Q: The target is UPF0125 protein ENS49_17755 from a Betaproteobacteria bacterium.

Target sequence: MKRAPDPHLRATVVYCAHERQWIVDVDLPAGSTLRDAVVASGLPAQAPELDVAALDLGVFNRLRQPEEPVRDGDRIEIYRPLAIDPKEARRIRAEIRRRRKA

Starting minibinder: SELSDKKLLKLIKELKKTSKKIIKKGIEEGAFGDYDAFKKIAEKESKKRIKKAYKKVFPEDKEDVDDIVDVLIKIVVKELLQQMKAFYMAALNQ

This is the structural model for those sequences.
């Protein structure tokens, strides 16, 4: 008599970067963590700015810790780190330099 | 010039810390998803936190810092609102 397959959970991982968004469905064993879901999504390989060890996550606009278990149907939101593009960085530098001259 | 580059990087690191704190505060107050409410939180918290961060990195700048702080606030608030809007739009697409 064969055991029934282990139960699985379905979740969606959402990451909205500056120029692209990812919405990735994942299947996970019961007991998987939110971090496991992010890894399973493959997003860290595609978005190198993400640090898997230091993720900021939410589910349905509520903060959750990466170590918390996934629930079936979770929509896991990865909050992006602040990025300052080169044009903005040049503006900040120019403003600082102008102030030091004055 | 190399001293300015090191301090600019330190400032950017402080801005990253600030943006994380503001997102967390907006979510905790139930405002992340309410454009007007979150914008107000982001502007208020940015003004308070970024001025302190700037003065920490550039204590020698004794002039009125509001002009540079306003530039930094605009950058941080724009990024925070864009992120919130993107999550809202992603939710509408299911």
């Amino acid at each position: 008599m064969k055991r029934a397959p282990d139960p699985h959970l379905r979740a969606t991982v959402v990451y909205c970067a500056h120029e692209r968004q990812w919405i990735v469905d994942v299947d996970l064993p019961a007991g998987s963590t939110l971090r496991d879901a992010v890894v399973a999504s493959g997003l860290p390989a595609q978005a190198p700015e993400l640090d898997v060890a230091a993720l900021d996550l939410g589910v349905f606009n509520r903060l959750r810790q990466p170590e918390e278990p996934v629930r079936d149907g979770d929509r896991i939101e990865i909050y992006r780190p602040l990025a300052i593009d080169p044009k903005e960085a040049r503006r900040i530098r120019a403003e600082i330099r102008r102030r030091r001259k004055a | 010039s190399e001293l300015s580059d090191k301090k600019l990087l330190k400032l950017i690191k402080e801005l990253k810390k600030t943006s994380k704190k503001i997102i967390k505060k907006g979510i905790e107050e139930g405002a992340f998803g309410d454009y007007d409410a979150f914008k107000k939180i982001a502007e208020k918290e940015s003004k308070k936190r970024i001025k302190k961060a700037y003065k920490k990195v550039f204590p020698e700048d004794k002039e009125d810092v509001d002009d540079i702080v306003d530039v930094l606030i605009k950058i941080v608030v724009k990024e925070l609102l864009q992120q919130m809007k993107a999550f809202y739009m992603a939710a509408l697409n299911q």

A: All structures and outcomes here are computed predictions, with nothing measured in an experiment.

Q: What happens with K24L and Y54D together?

A: The pair is predicted to weaken binding, so the starting design remains the baseline. In the binder's first helix, L24 touches target L63 just as lysine does. In the second helix, D54 gives up the tyrosine's faint contact with target I96 and R99. The binder also shifts, and its I27, F32 and F58 lose contact with target L63, Y79 and I96, respectively. Neither change can be blamed alone.

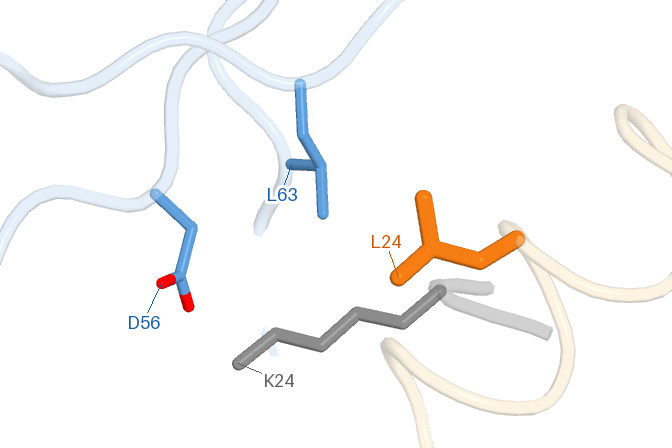
K24L is shown near target D56 and L63, with the old side chain gray, the new one orange and target residues blue. These views use one predicted model apiece and draw its polar contacts as dashes; a bond that most other predictions lack is treated as absent in the text.

Q: What about E79D with F87H, both in the third helix?

A: The modelled interface improves, and this design becomes the baseline. Binder D79 keeps the salt bridge to target R80, trades a hydrogen bond with H18 for one with the A83 backbone, and no longer sits close to the negative E88. Binder H87 still lies against target V14, C16 and E77, leaves Y79, and hydrogen-bonds to the I78 backbone. Less repulsion and better-placed polar groups may both help, but their contributions cannot be separated.

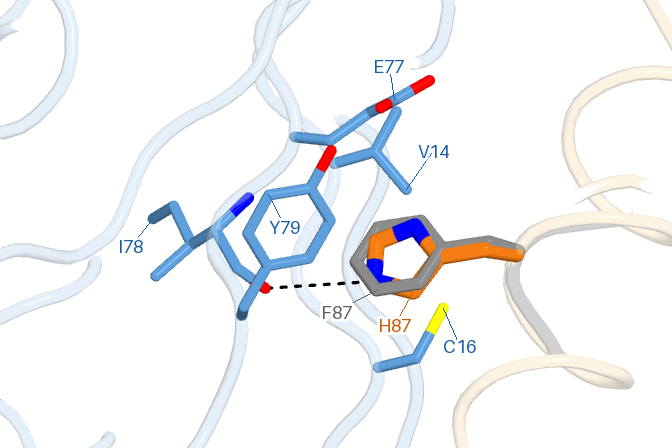
F87H is shown with target V14, C16, E77, I78 and Y79.

Q: How does I27L, in the first helix, fare?

A: It is predicted to strengthen binding and is carried forward. Leucine keeps the contacts with target L63 and Y79 and meets N61 instead of R62. Elsewhere, binder H87 reaches target Y79, and binder A91 reaches target R75. Moving the side chain's branch outward probably suits the shape of this patch.

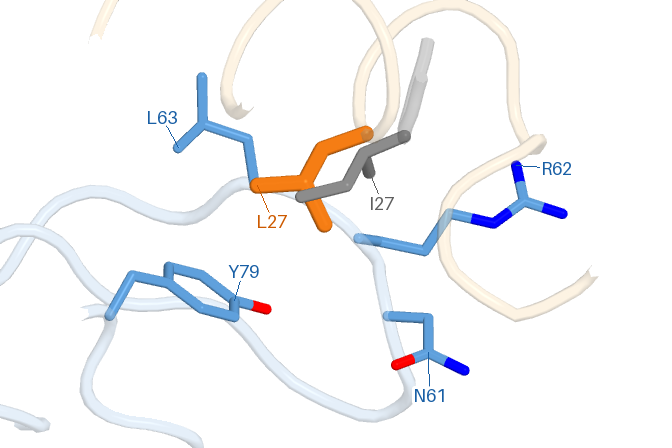
I27L is shown with target N61, R62, L63 and Y79.

Q: And the same swap in the third helix, I75L?

A: The design is level by the score, so the baseline keeps isoleucine. Both side chains touch target E88 and I92, and leucine adds L82 and I84. Touching more residues does not necessarily make a better interface.

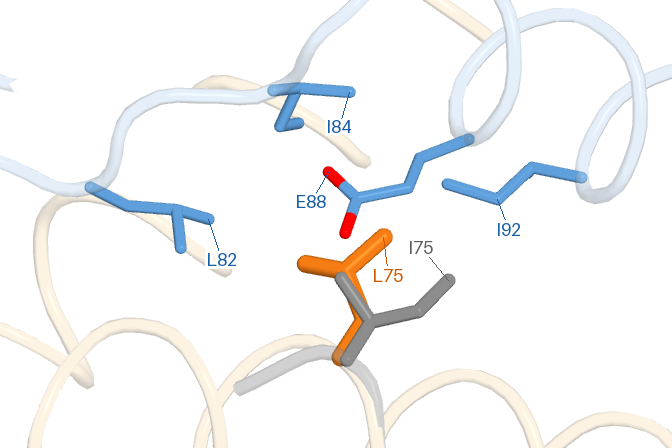
I75L appears among target L82, I84, E88 and I92.

Q: What does K7A do?

A: It is predicted to be tolerated, with no gain, and is not kept. Neither side chain at this first-helix position holds a lasting contact with the target, which may explain the indifference.

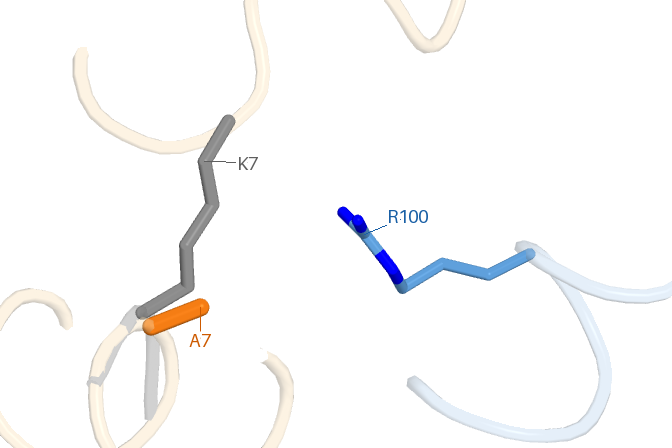
K7A is shown with target R100.

Q: What comes of H87W?

A: The modelled interface deteriorates, so histidine stays. Tryptophan covers the same target residues, V14, C16, E77 and Y79, but lacks the hydrogen bond to the I78 backbone. Binder K24 also loses a salt bridge to target D56, and binder A91 and Q94 part from target R75. The site appears to suit a smaller, more polar ring.

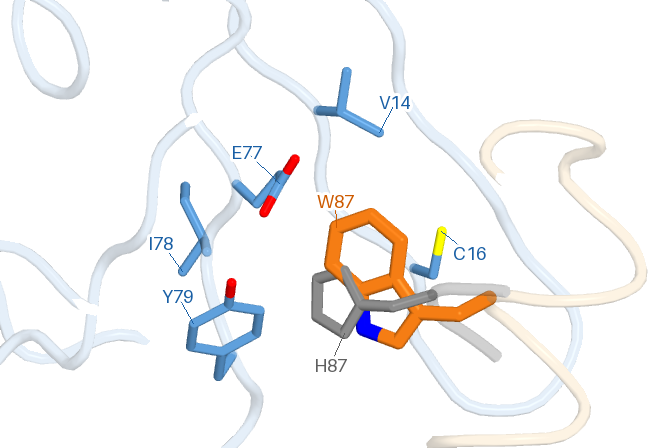
H87W is drawn with target V14, C16, E77, I78 and Y79.

Q: How about L3F, early in the first helix?

A: Predicted binding is about the same, and the baseline stands. Leucine has no stable target contact, whereas phenylalanine rests against target R100. Binder Q94 gains a hydrogen bond to target R75 while binder K24 loses its salt bridge to target D56, so gains and losses may cancel.

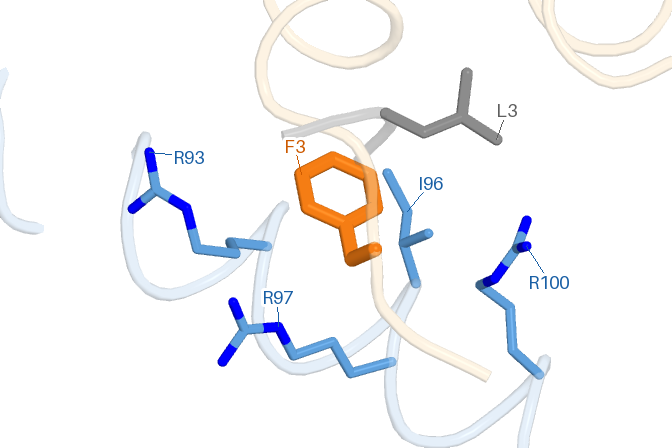
L3F is shown near target R93, I96, R97 and R100, with the old binder laid onto the new pose.

Q: Further along that helix, what is the effect of L8K?

A: The change is predicted to be neutral and is left behind. Leucine contacts target I92 and R93, while lysine lies along R93 and I96, bringing two positive charges together. Its long hydrocarbon stem, and a new contact between binder I68 and target I96, may offset the repulsion.

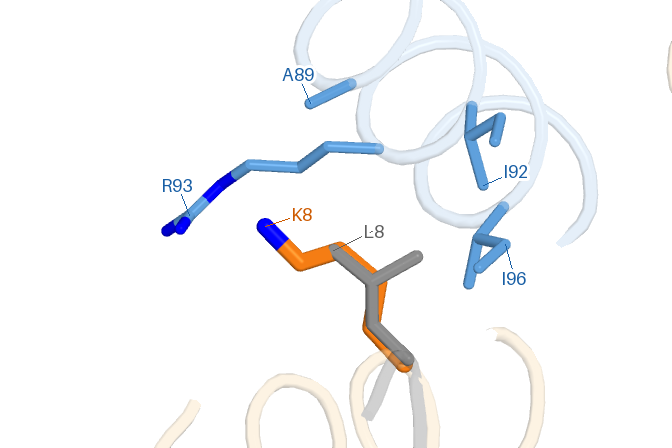
L8K is shown with target A89, I92, R93 and I96.

Q: What about D61S, in the loop before the third helix?

A: It is predicted to be severely damaging, so aspartate stays. Binder D61 forms a salt bridge with target R99, and serine holds no contact in its place. Binder F32, V71 and A91 also lose touch with target Y79, R91 and R75, respectively, although binder M84 gains Y79. In this setting, the charge pair may help seat the whole binder.

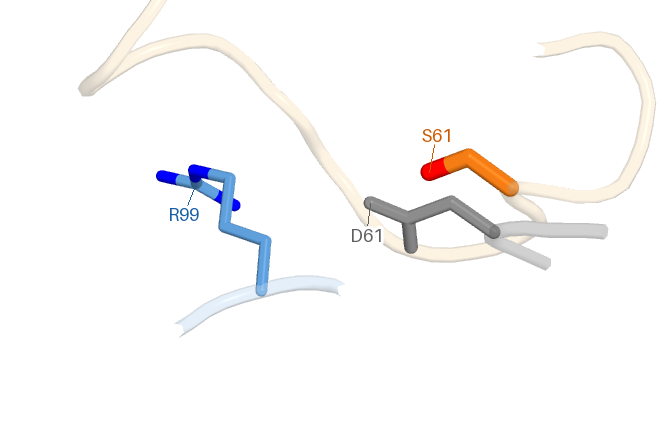
D61S is drawn beside target R99.

Q: And S1D combined with D61P?

A: The modelled interface is about as good as the baseline's, and neither change is kept. Proline also gives up the salt bridge to target R99, but binder D1 forms one with target R100, where serine has no steady partner. Binder L3 and S4 engage that arginine too, and binder L8 reaches target I96. The new contacts may compensate, or proline may support the loop better than serine does; this design cannot distinguish the two.

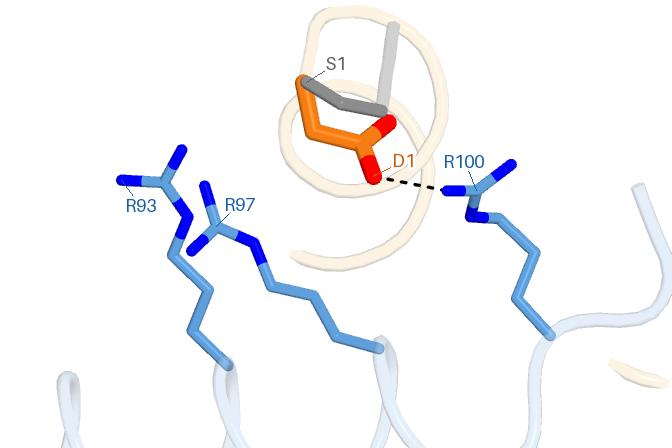
S1D is shown with target R93, R97 and R100.

Q: What does I23L do in the first helix?

A: It is predicted to be advantageous and joins the baseline. Either side chain sits against target Y79, so the direct contact does not explain the result. Binder F32 regains a backbone hydrogen bond to target N61, also seen in the starting design, which suggests that leucine lets the nearby binder loop settle better.

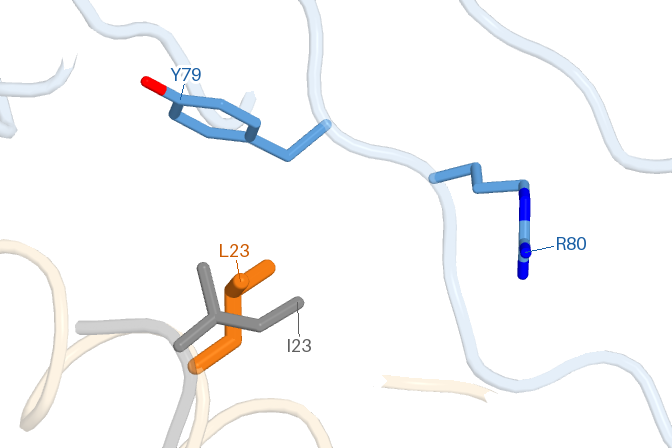
I23L appears beside target Y79 and R80.

Q: How does Q83N, in the third helix, compare?

A: It is inferior by the score, and glutamine remains. Asparagine preserves the contact with target R80 and the hydrogen bond to its backbone but no longer touches Y79. Binder A90 also loses target I23. Being one carbon shorter, asparagine probably cannot span both the backbone and the aromatic ring.

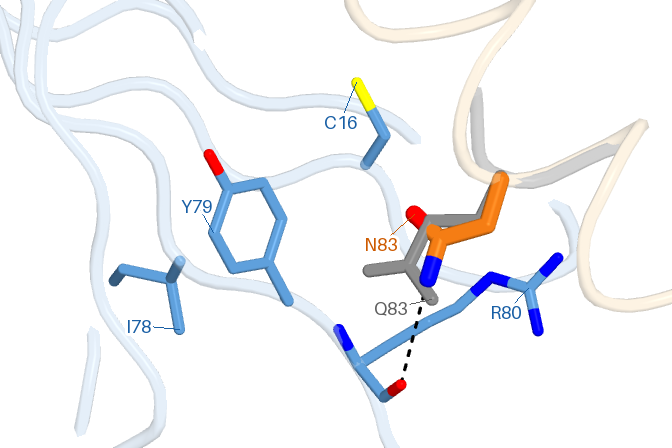
Q83N is shown with target C16, I78, Y79 and R80.

Q: What happens with S4R?

A: Predicted binding hardly moves, so the baseline is unchanged. This first-helix serine only grazes target R100, and arginine only grazes R97 and R100. The added positive charge seems too peripheral to matter.

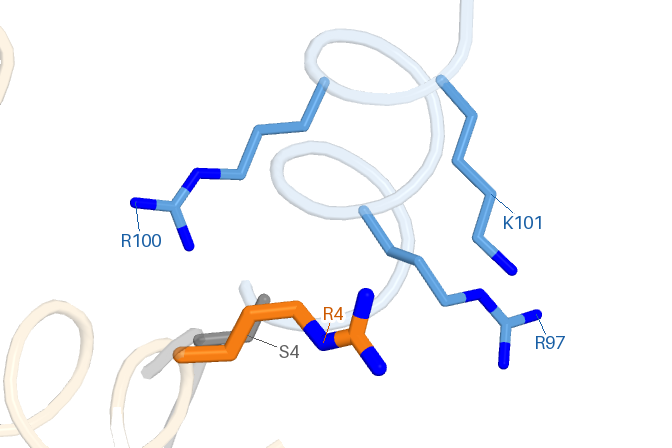
S4R is drawn with target R97, R100 and K101.

Q: What about T18V together with L27K?

A: The modelled interface deteriorates sharply, and both changes are dropped. Binder position 18, in the first helix, has no regular target contact either way. Binder K27 still touches target N61, L63 and Y79, and even adds a salt bridge to E77 and a hydrogen bond to Y79. Despite some gains elsewhere, binder K24, F32 and A90 lose their links to target D56, N61 and I23, respectively. Taking a charge out of water into a partly hydrophobic patch may cost more than the new bonds repay, though T18V could contribute.

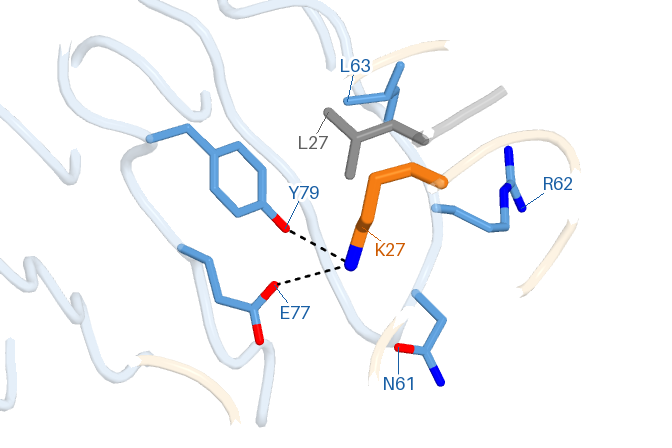
L27K is shown among target N61, R62, L63, E77 and Y79.

Q: How does L23E turn out?

A: It is predicted to weaken binding, so leucine stays. Glutamate still touches target Y79 but brings a negative charge close to target D56. Binder K24 loses its salt bridge to that aspartate, and binder F32 loses its hydrogen bond to target N61 and its contact with Y79. Repulsion is a plausible cause, and new contacts from binder F32, M84 and Y88 apparently do not make up the loss.

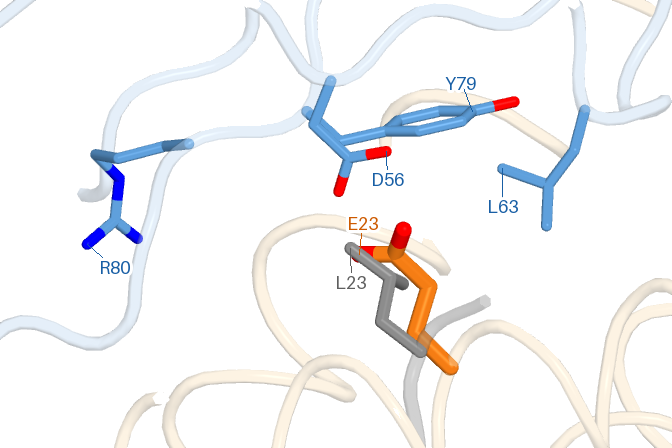
L23E is shown with target D56, L63, Y79 and R80.

Q: What is the effect of S1Y?

A: The design ties with the baseline by the score and is not adopted. The terminal serine just brushes target R97, and tyrosine finds no lasting partner. A backbone hydrogen bond appears between binder A86 and target Q21, without evident benefit.

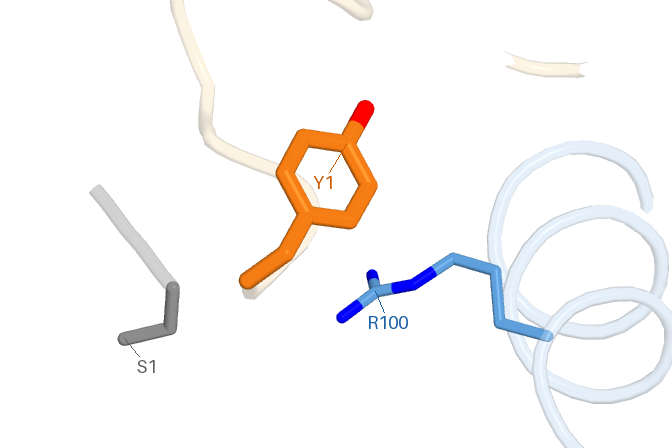
S1Y is shown with target R100, with the old binder overlaid on the new pose.

Q: And A86M, in the third helix?

A: It is predicted to be tolerated but no better, so alanine stays. Methionine keeps the contact with target C16 and extends to R20, while binder Q82 gains hydrogen bonds to target H18. There seems to be room for a longer side chain but little need for one.

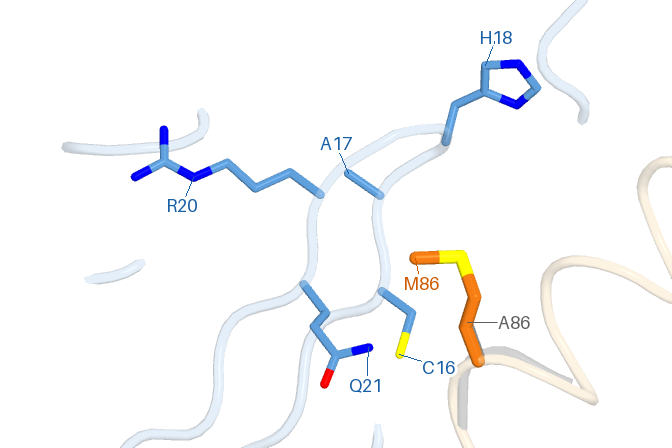
A86M is drawn with target C16, A17, H18, R20 and Q21.

Q: Which design is best overall?

A: The one carrying I23L, I27L, E79D and F87H. It is far superior to the start by the score, and its interface is predicted with confidence.

Final sequence: SELSDKKLLKLIKELKKTSKKILKKGLEEGAFGDYDAFKKIAEKESKKRIKKAYKKVFPEDKEDVDDIVDVLIKIVVKDLLQQMKAHYMAALNQ

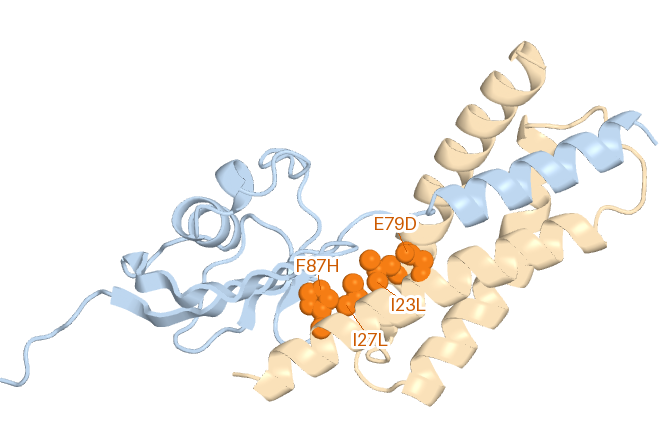
The whole final complex is shown with the target pale blue, the binder pale orange and the side chains that differ from the start as orange spheres.

Q: What does this target want from a binder?

A: Around target Y79 and L63, the predictions favor hydrophobic side chains of a particular shape, with leucine ahead of isoleucine at binder positions 23 and 27. Along the target stretch from E77 to A83, they favor polar groups that can reach the backbone: glutamine at binder position 83, and aspartate at 79 together with histidine at 87. That histidine lies against target V14, C16, E77 and Y79, although its hydrogen bond to I78 is absent from the final model.

The target's arginine-rich helix is met by acidic residues, with binder D5, E60 and D61 pairing with target R93, R100 and R99, respectively, while binder L8, L72 and I75 cover target I92.

The predictions argue against glutamate at binder position 23, a shorter amide at 83, tryptophan at 87 and probably lysine at 27. They also discourage removing the binder's D61 salt bridge with nothing to compensate. Extra contacts from binder positions 3, 75 and 86 bring no clear predicted gain.